Client: How does this minibinder sit on its target, a dipeptidylpeptidase IV N-terminal domain-containing protein from a Chloroflexota bacterium?

Target sequence: MELIKKYISDLKNISWISYDENSDAVYYQENSVEINANKRKSKIFKIDLQTNINSEVTDGDNDSTPKISPDGKNLAYIKKNKISDNLNLNSLIIKDLSNGKETQITSNNQTIATAYDSTGAFNWNNDSSHIAYTYRNIEERDNDSEPYVVNRIRYRQDVLDG

Starting binder: GDDDAVARMVERALEAILQRLMEQAERNPRERRRRRVRIRVVIRHDGVEYVLTLKLNLGDSPEVLRRLVRRAARAVARSRGRTRTFTVPYL

In silico complex, binder last:
């Protein structure tokens, strides 16, 4: 019984739910294990609460922590990219929901600090014009495995000019 | 008031997610029995961010799970942005 319970709990779960009151929809992260490949995935989905239609929102297998902007026009999320065997880059992405265009907010030498609390490593301001985030710098050309960490809150107004 | 509106929004979101989890469990019996799930909900309303961590045992009856969801939604609405954790007893 304990083995079966542990095995089942690792197959799929749902985390990080962000409700958009403008469209009456829920954005959420679904974590799964692809058993044949022994590979973990995280994907972002939407449930339209008026129709109950469930659909994929982003196309990656390592997309996490969705947060809808207060005005409902943009979805912020983390896309994880493997740079080397020992280095992953957690990029902050803003998706314009009207046209599907995505913008990477963080530089290619920055990674978002993973959240340990309920607020996460990034947040929208109340009027959807800015997003605050914490990140650390990673030297792209230095493979000595000692990236230094600089936690910083940064606002990117040009991302929210819709 | 605002607490009622927030409670309804959280309840709607959690019930939709619970329904999806139950549908997944019905299609894959290996995933259903005694499965613990942890759901973090972040809902922003009128400038306030409401945060809830809900722990569910999908082996519980649907009635128990829905009742927990309703209670959690009301509690988080009253918290006015404070974090809450709810756990359904497993055994």
């Amino acid at each position: 019984m304990e083995l079966i319970k542990k095995y089942i709990s690792d197959l799929k779960n749902i985390s990080w739910i962000s409700y958009d009151e403008n469209s009456d929809a829920v954005y959420y992260q679904e974590n799964s294990v692809e058993i044949n490949a022994n590979k973990r995935k995280s994907k972002i989905f939407k449930i339209d609460l008026q129709t109950n239609i469930n659909s994929e929102v982003t196309d990656g297998d390592n997309d996490s922590t969705p947060k809808i902007s207060p005005d409902g026009k943009n979805l912020a999320y983390i896309k994880k990219n493997k740079i080397s065997d020992n280095l992953n880059l957690n990029s902050l992405i803003i998706k314009d929901l009207s046209n599907g265009k995505e913008t990477q907010i963080t530089s290619n030498n920055q990674t978002i600090a993973t959240a340990y609390d309920s607020t996460g490593a990034f947040n929208w301001n109340n009027d959807s014009s800015h997003i605050a985030y914490t990140y650390r710098n990673i030297e792209e050309r230095d493979n000595d495995s000692e990236p230094y960490v600089v936690n910083r809150i940064r606002y990117r107004q040009d991302v929210l000019d819709g | 008031g605002d607490d009622d509106a927030v409670a309804r929004m959280v309840e709607r979101a959690l019930e939709a997610i619970l329904q999806r989890l139950m549908e997944q469990a019905e299609r894959n019996p290996r995933e259903r029995r005694r499965r613990r799930v942890r759901i973090r909900v972040v809902i922003r309303h009128d400038g306030v961010e409401y945060v809830l961590t809900l722990k569910l045992n999908l082996g519980d009856s649907p009635e128990v799970l829905r009742r927990l969801v309703r209670r959690a939604a009301r509690a988080v609405a009253r918290s006015r942005g404070r974090t809450r954790t709810f756990t359904v007893p497993y055994l």

Consultant: All structures and binding effects here are computed, not measured. The binder's first strand pairs with the target's strand at Trp16 and Ile17. Its first helix lies against target Ile14, Ile17, Tyr19, Val26 and Tyr28, and forms a salt bridge to target Asp24. Each mutant is compared with the parent sequence, the best binder design so far.

Client: Do p.Ala16Val, p.Arg40Val and p.Glu49Ile make the binder stickier?

Consultant: No, it is predicted to be less sticky. Binder Val16 and Ile49 gain packing, but Val40, though still paired with the target strand, loses arginine's contacts with target Asp117 and Ser118. That may outweigh the gains, although no single mutation can be blamed.

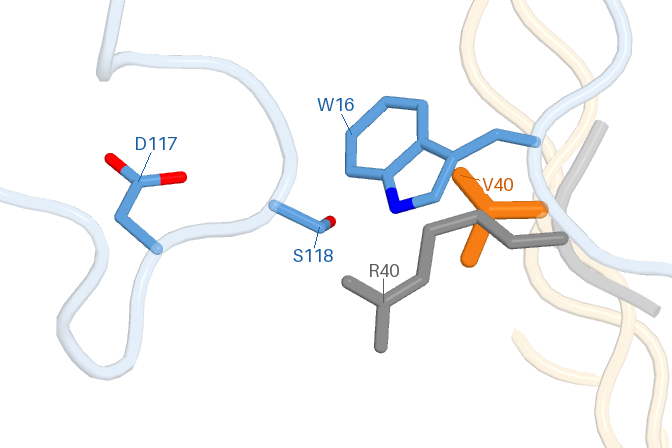
Position 40 in p.Arg40Val, old side chain gray and new orange, with target Trp16, Asp117 and Ser118 in blue. Only one of the repeated predictions is pictured each time, with dashes for its possible hydrogen bonds; the discussion ignores those that don't recur across predictions.

Client: Is it a worse binder after p.Val69Ile?

Consultant: No, predicted binding is about the same. Neither side chain at this second-helix position steadily touches the target, so the extra carbon probably has little to offer.

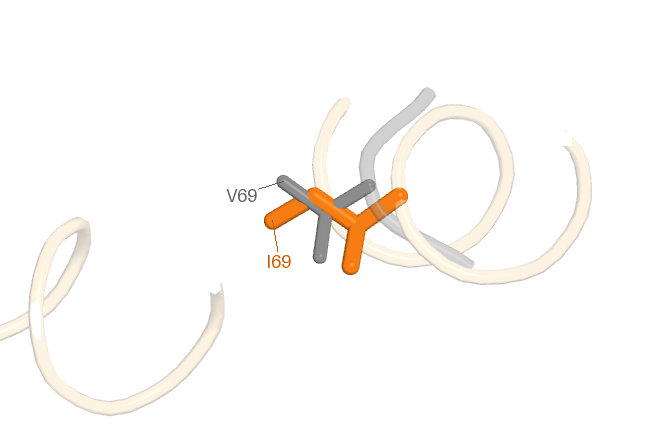
The p.Val69Ile site, with no target residue close enough to draw.

Client: Do p.Glu31Ala, p.Arg35Met and p.Ile39Leu improve binding?

Consultant: No, they are roughly neutral in the predictions. Binder Ala31 mostly lets go of target Leu11, while Met35 picks it up and gives up arginine's hydrogen bond to the target Lys12 backbone. Binder Leu39 reaches target Ile14 as well as Ile17. These trades may cancel.

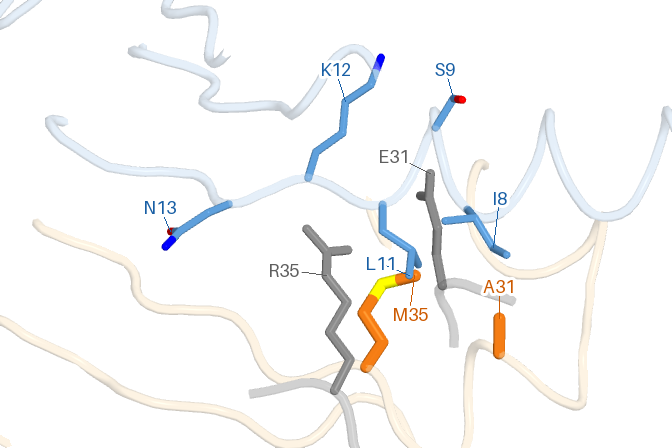
The p.Arg35Met and p.Glu31Ala sites near target Leu11, Lys12 and Asn13.

Client: Say we engineer in p.Asn28Asp, p.Arg33Lys and p.Ile43Asp. Gain, loss or no real change?

Consultant: A large predicted loss, with no reliable placement on the target. Binder Asn28 and Arg33 contribute little contact, whereas Ile43 rests on target Tyr19. Putting a carboxylate against that aromatic ring is the likeliest culprit.

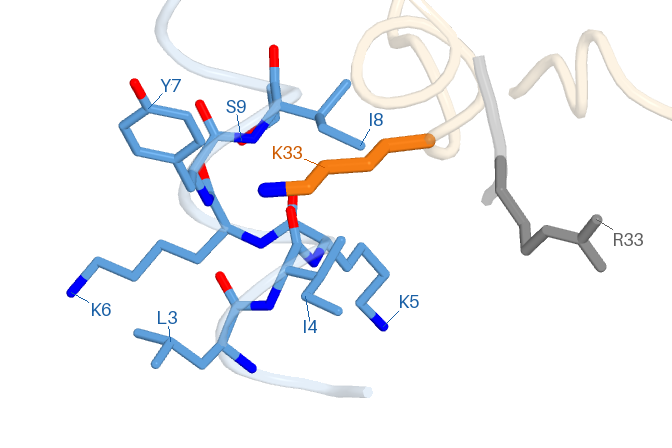
The p.Arg33Lys site, overlaid on the earlier pose, near target Lys6, Tyr7 and Ile8.

Client: Is binding preserved, improved or reduced following p.Val42Gln?

Consultant: Improved, by prediction, so this becomes the parent sequence. Binder Val42 packs on target Trp16. Glutamine reaches target Lys67 instead, and its backbone bonds to target Tyr19 as well as Ile17. A longer polar side chain may suit this spot, although binder Arg40's backbone pairing moves from target Trp16 to Ser15.

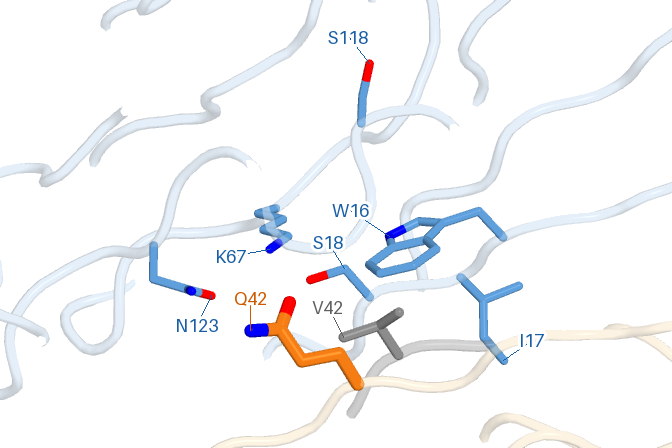
The p.Val42Gln site among target Trp16, Ile17 and Lys67.

Client: Is the mutant with p.Arg20Ser, p.Leu21Gly and p.Ile39Lys worse at binding than the parent sequence?

Consultant: Yes, far worse in the predictions, and the binder shifts. Binder position 20 loses its hydrogen bond to target Tyr28, and position 21 its packing on target Ile14. Binder Lys39 finds backbone hydrogen bonds at target Leu11 and Ile14, but these apparently cannot compensate for stripping the helix face.

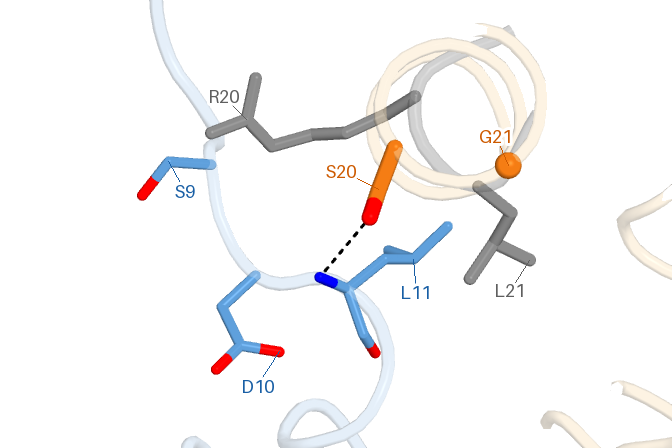
The p.Arg20Ser and p.Leu21Gly sites near target Ser9, Asp10 and Leu11, with the old binder overlaid on the new pose.

Client: Do p.Arg20Phe, p.Arg40His and p.Ile43Lys make it stickier?

Consultant: No, it is predicted to be far less sticky, and its position becomes uncertain. Phenylalanine cannot reproduce binder Arg20's hydrogen bond to target Tyr28, histidine alters the side chain on target Trp16, and lysine brings charge to target Tyr19. Any of these could contribute.

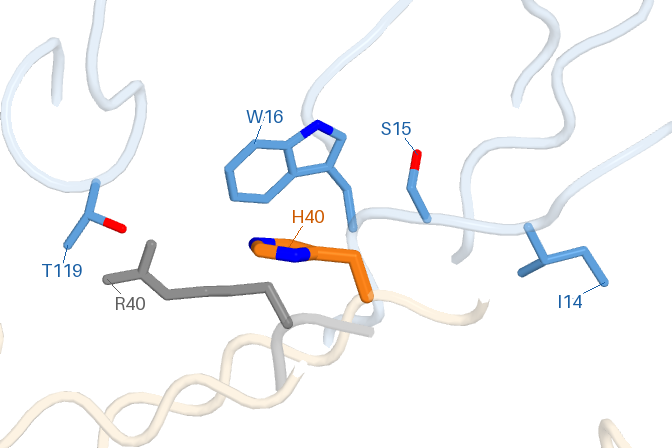
The p.Arg40His site beside target Ser15 and Trp16.

Client: Is it a worse binder after p.Ile17Val, p.Arg40Pro and p.Gln42Val?

Consultant: Yes, predicted binding is far worse. The shorter binder Val17 no longer reaches target Val26 or Tyr28. Binder Pro40, lacking a backbone NH, loses pairing with target Ser15, and Val42 surrenders the contacts with target Tyr19 and Lys67. Helix packing and strand pairing probably suffer together.

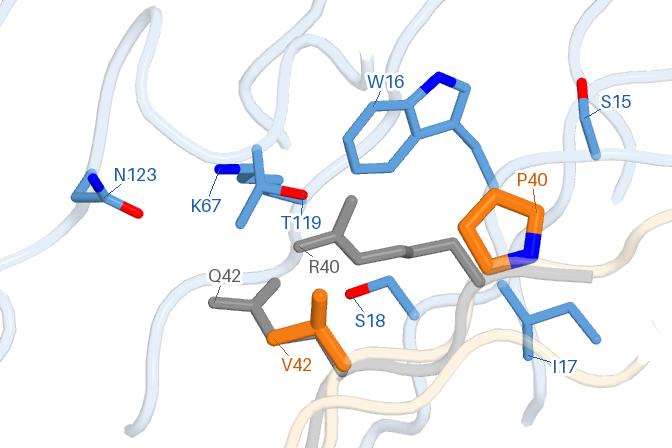
The p.Gln42Val and p.Arg40Pro sites along target Ser15, Trp16 and Ile17.

Client: Do p.Arg12Lys, p.Asn28His and p.Arg38Leu improve binding?

Consultant: No, the predicted effect is roughly neutral. Binder Lys12 keeps the salt bridge to target Asp24 and the packing on Leu49, suggesting either positive side chain serves. Binder His28 settles against target Leu11, while position 38 only grazes the target either way.

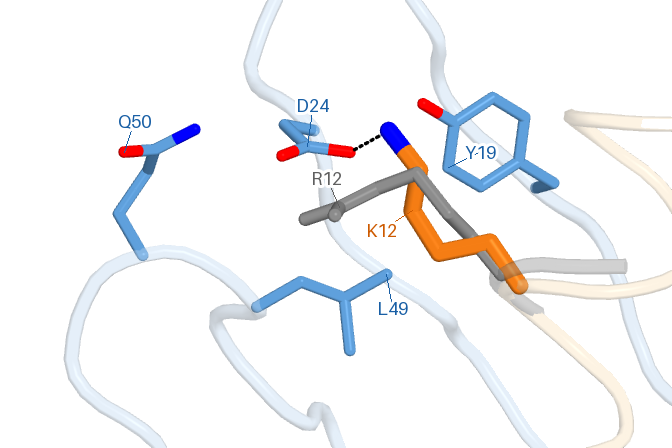
The p.Arg12Lys site beside target Asp24 and Leu49.

Client: Say we introduce p.Arg30Leu, p.Arg38Lys and p.Gln42Asn. Gain, loss or no real change?

Consultant: No real change is predicted. Binder Leu30 gains packing on target Tyr7 and Ile8, while the shorter Asn42 loses target Lys67 and the Tyr19 backbone bond. These may offset each other, with binder Lys38 remaining peripheral.

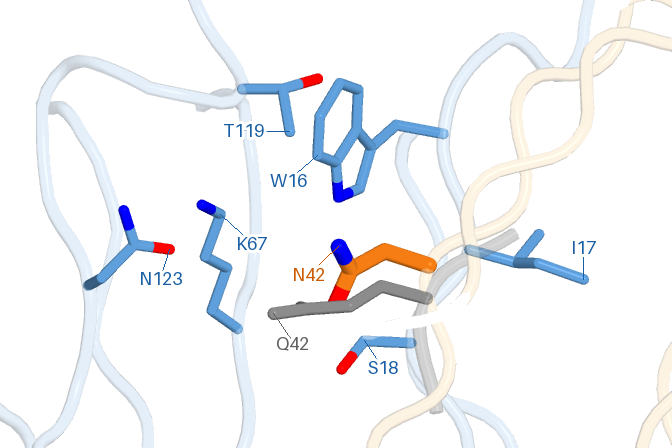
The p.Gln42Asn site near target Ile17, Ser18 and Lys67.

Client: Is binding preserved, improved or reduced following p.Asp3Pro, p.Met9Arg and p.Val10Ile?

Consultant: Reduced, the predictions say. Binder positions 3 and 10 make no lasting target contact. Binder Met9 packs on target Tyr19 and Glu21, which arginine hardly reaches despite the glutamate's opposite charge. Lost packing is the likely cost.

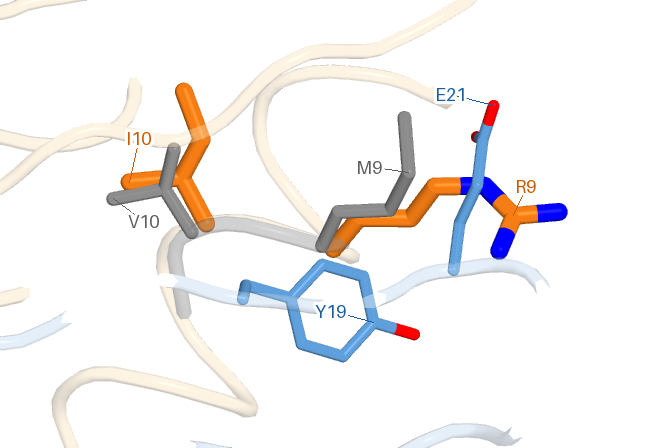
The p.Met9Arg and p.Val10Ile sites with target Tyr19 and Glu21.

Client: Is the mutant with p.Arg12Gln, p.Leu21Val and p.Gln42Asn worse than the parent sequence?

Consultant: Yes, it is predicted to bind far worse. Neutral binder Gln12 loses the salt bridge to target Asp24 and most contact with Leu49. Binder Val21 still meets target Ile14, and Asn42 keeps its backbone pairing but misses target Lys67. Since an earlier mutant tolerates Asn42, I chiefly suspect position 12.

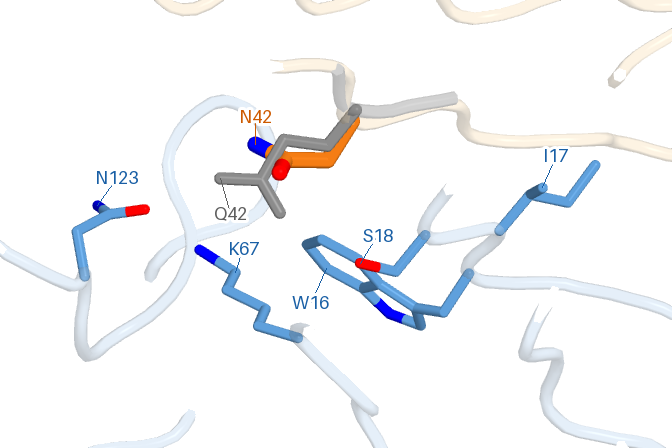
The p.Gln42Asn site beside target Trp16, Ile17 and Lys67.

Client: Do p.Gln24Asp, p.Arg30Phe and p.Arg44Leu make it stickier?

Consultant: No, it is modelled as less sticky, and the binder moves. Binder Asp24 swaps a hydrogen bond to target Glu30 for a meeting of like charges. Binder Leu44 packs on target Pro70 and Trp124 but loses arginine's hydrogen bonds to target Trp124 and Asn126. Binder Phe30's new packing on target Ile4 and Tyr7 seems insufficient compensation.

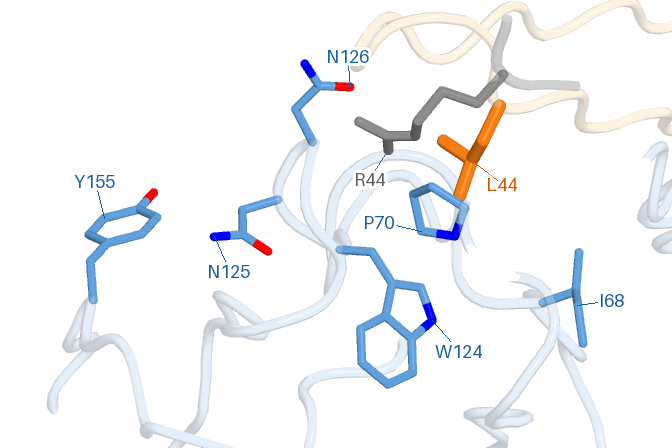
The p.Arg44Leu site among target Pro70, Trp124 and Asn126.

Client: Is it a worse binder after p.Glu31Leu?

Consultant: No, it is expected to bind about the same. Binder Glu31 only brushes target Leu11, whereas leucine packs on both Leu11 and Tyr7. Hydrophobic contact from this loop apparently adds little.

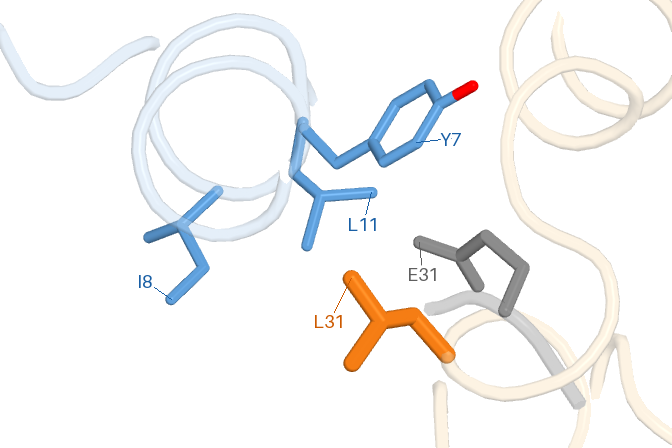
The p.Glu31Leu site near target Tyr7, Ile8 and Leu11.

Client: Does p.Met9Glu improve binding?

Consultant: No, it makes predicted binding far worse, leaving no trustworthy pose. This lone mutation replaces methionine's packing on target Tyr19 and Glu21 with a negative charge. Poor packing could explain the setbacks with both arginine and glutamate here, with repulsion from target Glu21 perhaps deepening this one.

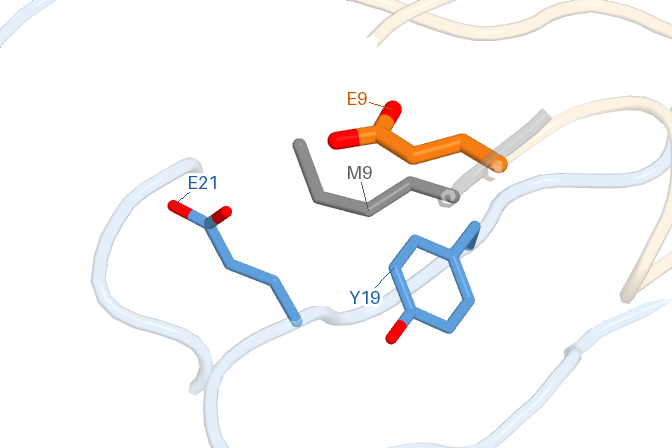
The p.Met9Glu site beside target Tyr19 and Glu21.

Client: Say we engineer in p.Ala13Tyr, p.Arg35Tyr and p.Arg40His. Gain, loss or no real change?

Consultant: A large predicted loss, with no dependable docking. Binder Ala13 sits against target Tyr19, where tyrosine may not fit. Binder Arg35, which bonds to the target Lys12 backbone, is also replaced. Both His40 mutants fare badly, but neither isolates that mutation.

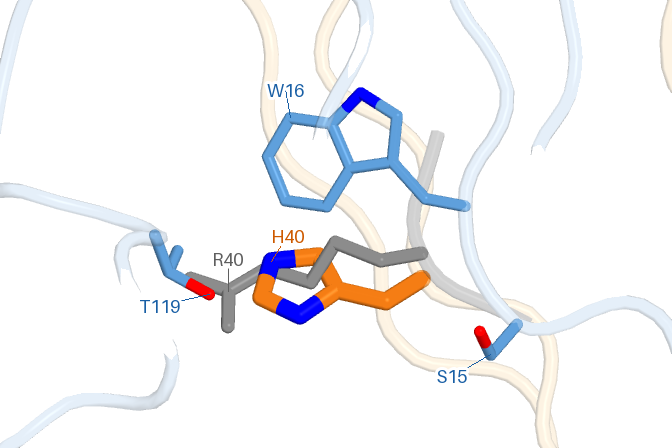
The p.Arg40His site, overlaid on the earlier pose, near target Ser15, Trp16 and Thr119.

Client: Is binding preserved, improved or reduced following p.Gln24Phe, p.Ile39Leu and p.Arg40Phe?

Consultant: Predicted binding is improved, and all three join the parent sequence. Binder Phe24 trades a hydrogen bond to target Glu30 for packing across Lys12, Asn13, Ile14 and Glu30. Binder Leu39 sits more firmly on target Ile14 and Ile17. Binder Phe40 keeps the strand pairing and lies on target Trp16 and Ser118. Broader nonpolar coverage plausibly helps, but the credit cannot be divided.

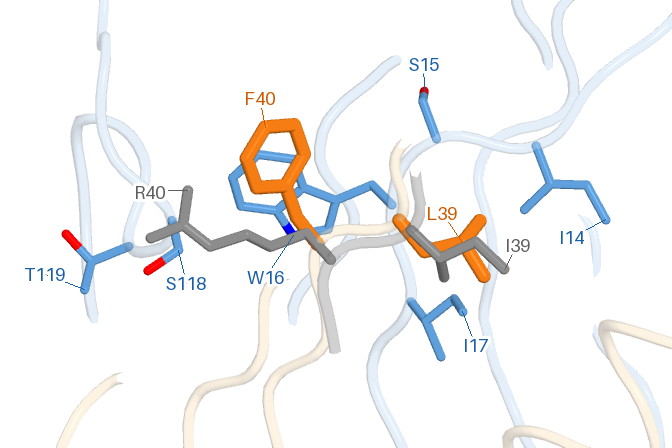
The p.Arg40Phe and p.Ile39Leu sites against target Ile14, Trp16, Ile17 and Ser118.

Client: Is the mutant with p.Glu26Ala, p.Val41Leu and p.Phe86Leu worse than the parent sequence?

Consultant: No, it is predicted to bind better, and all three are kept. Binder Leu41 packs on target Ile17 just as valine does, positions 26 and 86 have no steady target contact, and binder Phe40 loses target Ser118. The contacts do not explain this gain.

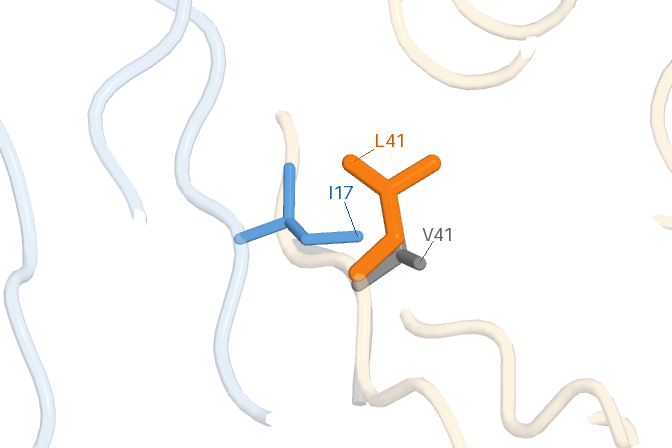
The p.Val41Leu site against target Ile17.

Client: Which design is best overall?

Consultant: That last mutant, with a confidently modelled interface and far better predicted binding than the start. It carries p.Gln24Phe, p.Glu26Ala, p.Ile39Leu, p.Arg40Phe, p.Val41Leu, p.Val42Gln and p.Phe86Leu.

Final binder: GDDDAVARMVERALEAILQRLMEFAARNPRERRRRRVRLFLQIRHDGVEYVLTLKLNLGDSPEVLRRLVRRAARAVARSRGRTRTLTVPYL

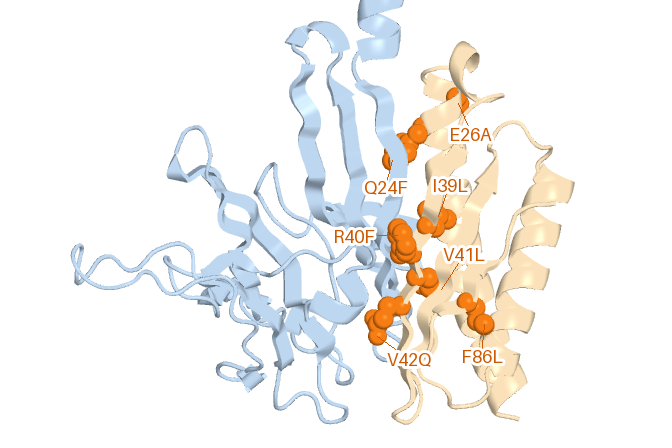
The final complex, target pale blue and binder pale orange, with side chains that differ from the start as orange spheres.

Client: What does this target want from a binder?

Consultant: The predictions favor a strand paired with target Ser15, Ile17 and Tyr19, with binder Phe40 over target Trp16 and polar Gln42 continuing the pairing. They favor hydrophobic binder residues at 17, 21, 24, 39 and 41 around target Ile14 and Ile17, and binder Met9, small Ala13 and Ile43 against target Tyr19. Around that core, they favor a positive charge at binder position 12 for target Asp24, binder Arg20 for target Tyr28 and Glu30, and binder Arg44 for the target's Asn123 to Asn126 stretch.

They disfavor charge at binder position 9, especially negative. With less certainty, because the mutations come in groups, they also disfavor charge at 43, aspartate at 24, bulk at 13, proline or histidine at 40, and shrinking the helix side chains at 17, 20 and 21. Extra hydrophobic contact from binder loop positions 28 to 35 brings no clear predicted benefit.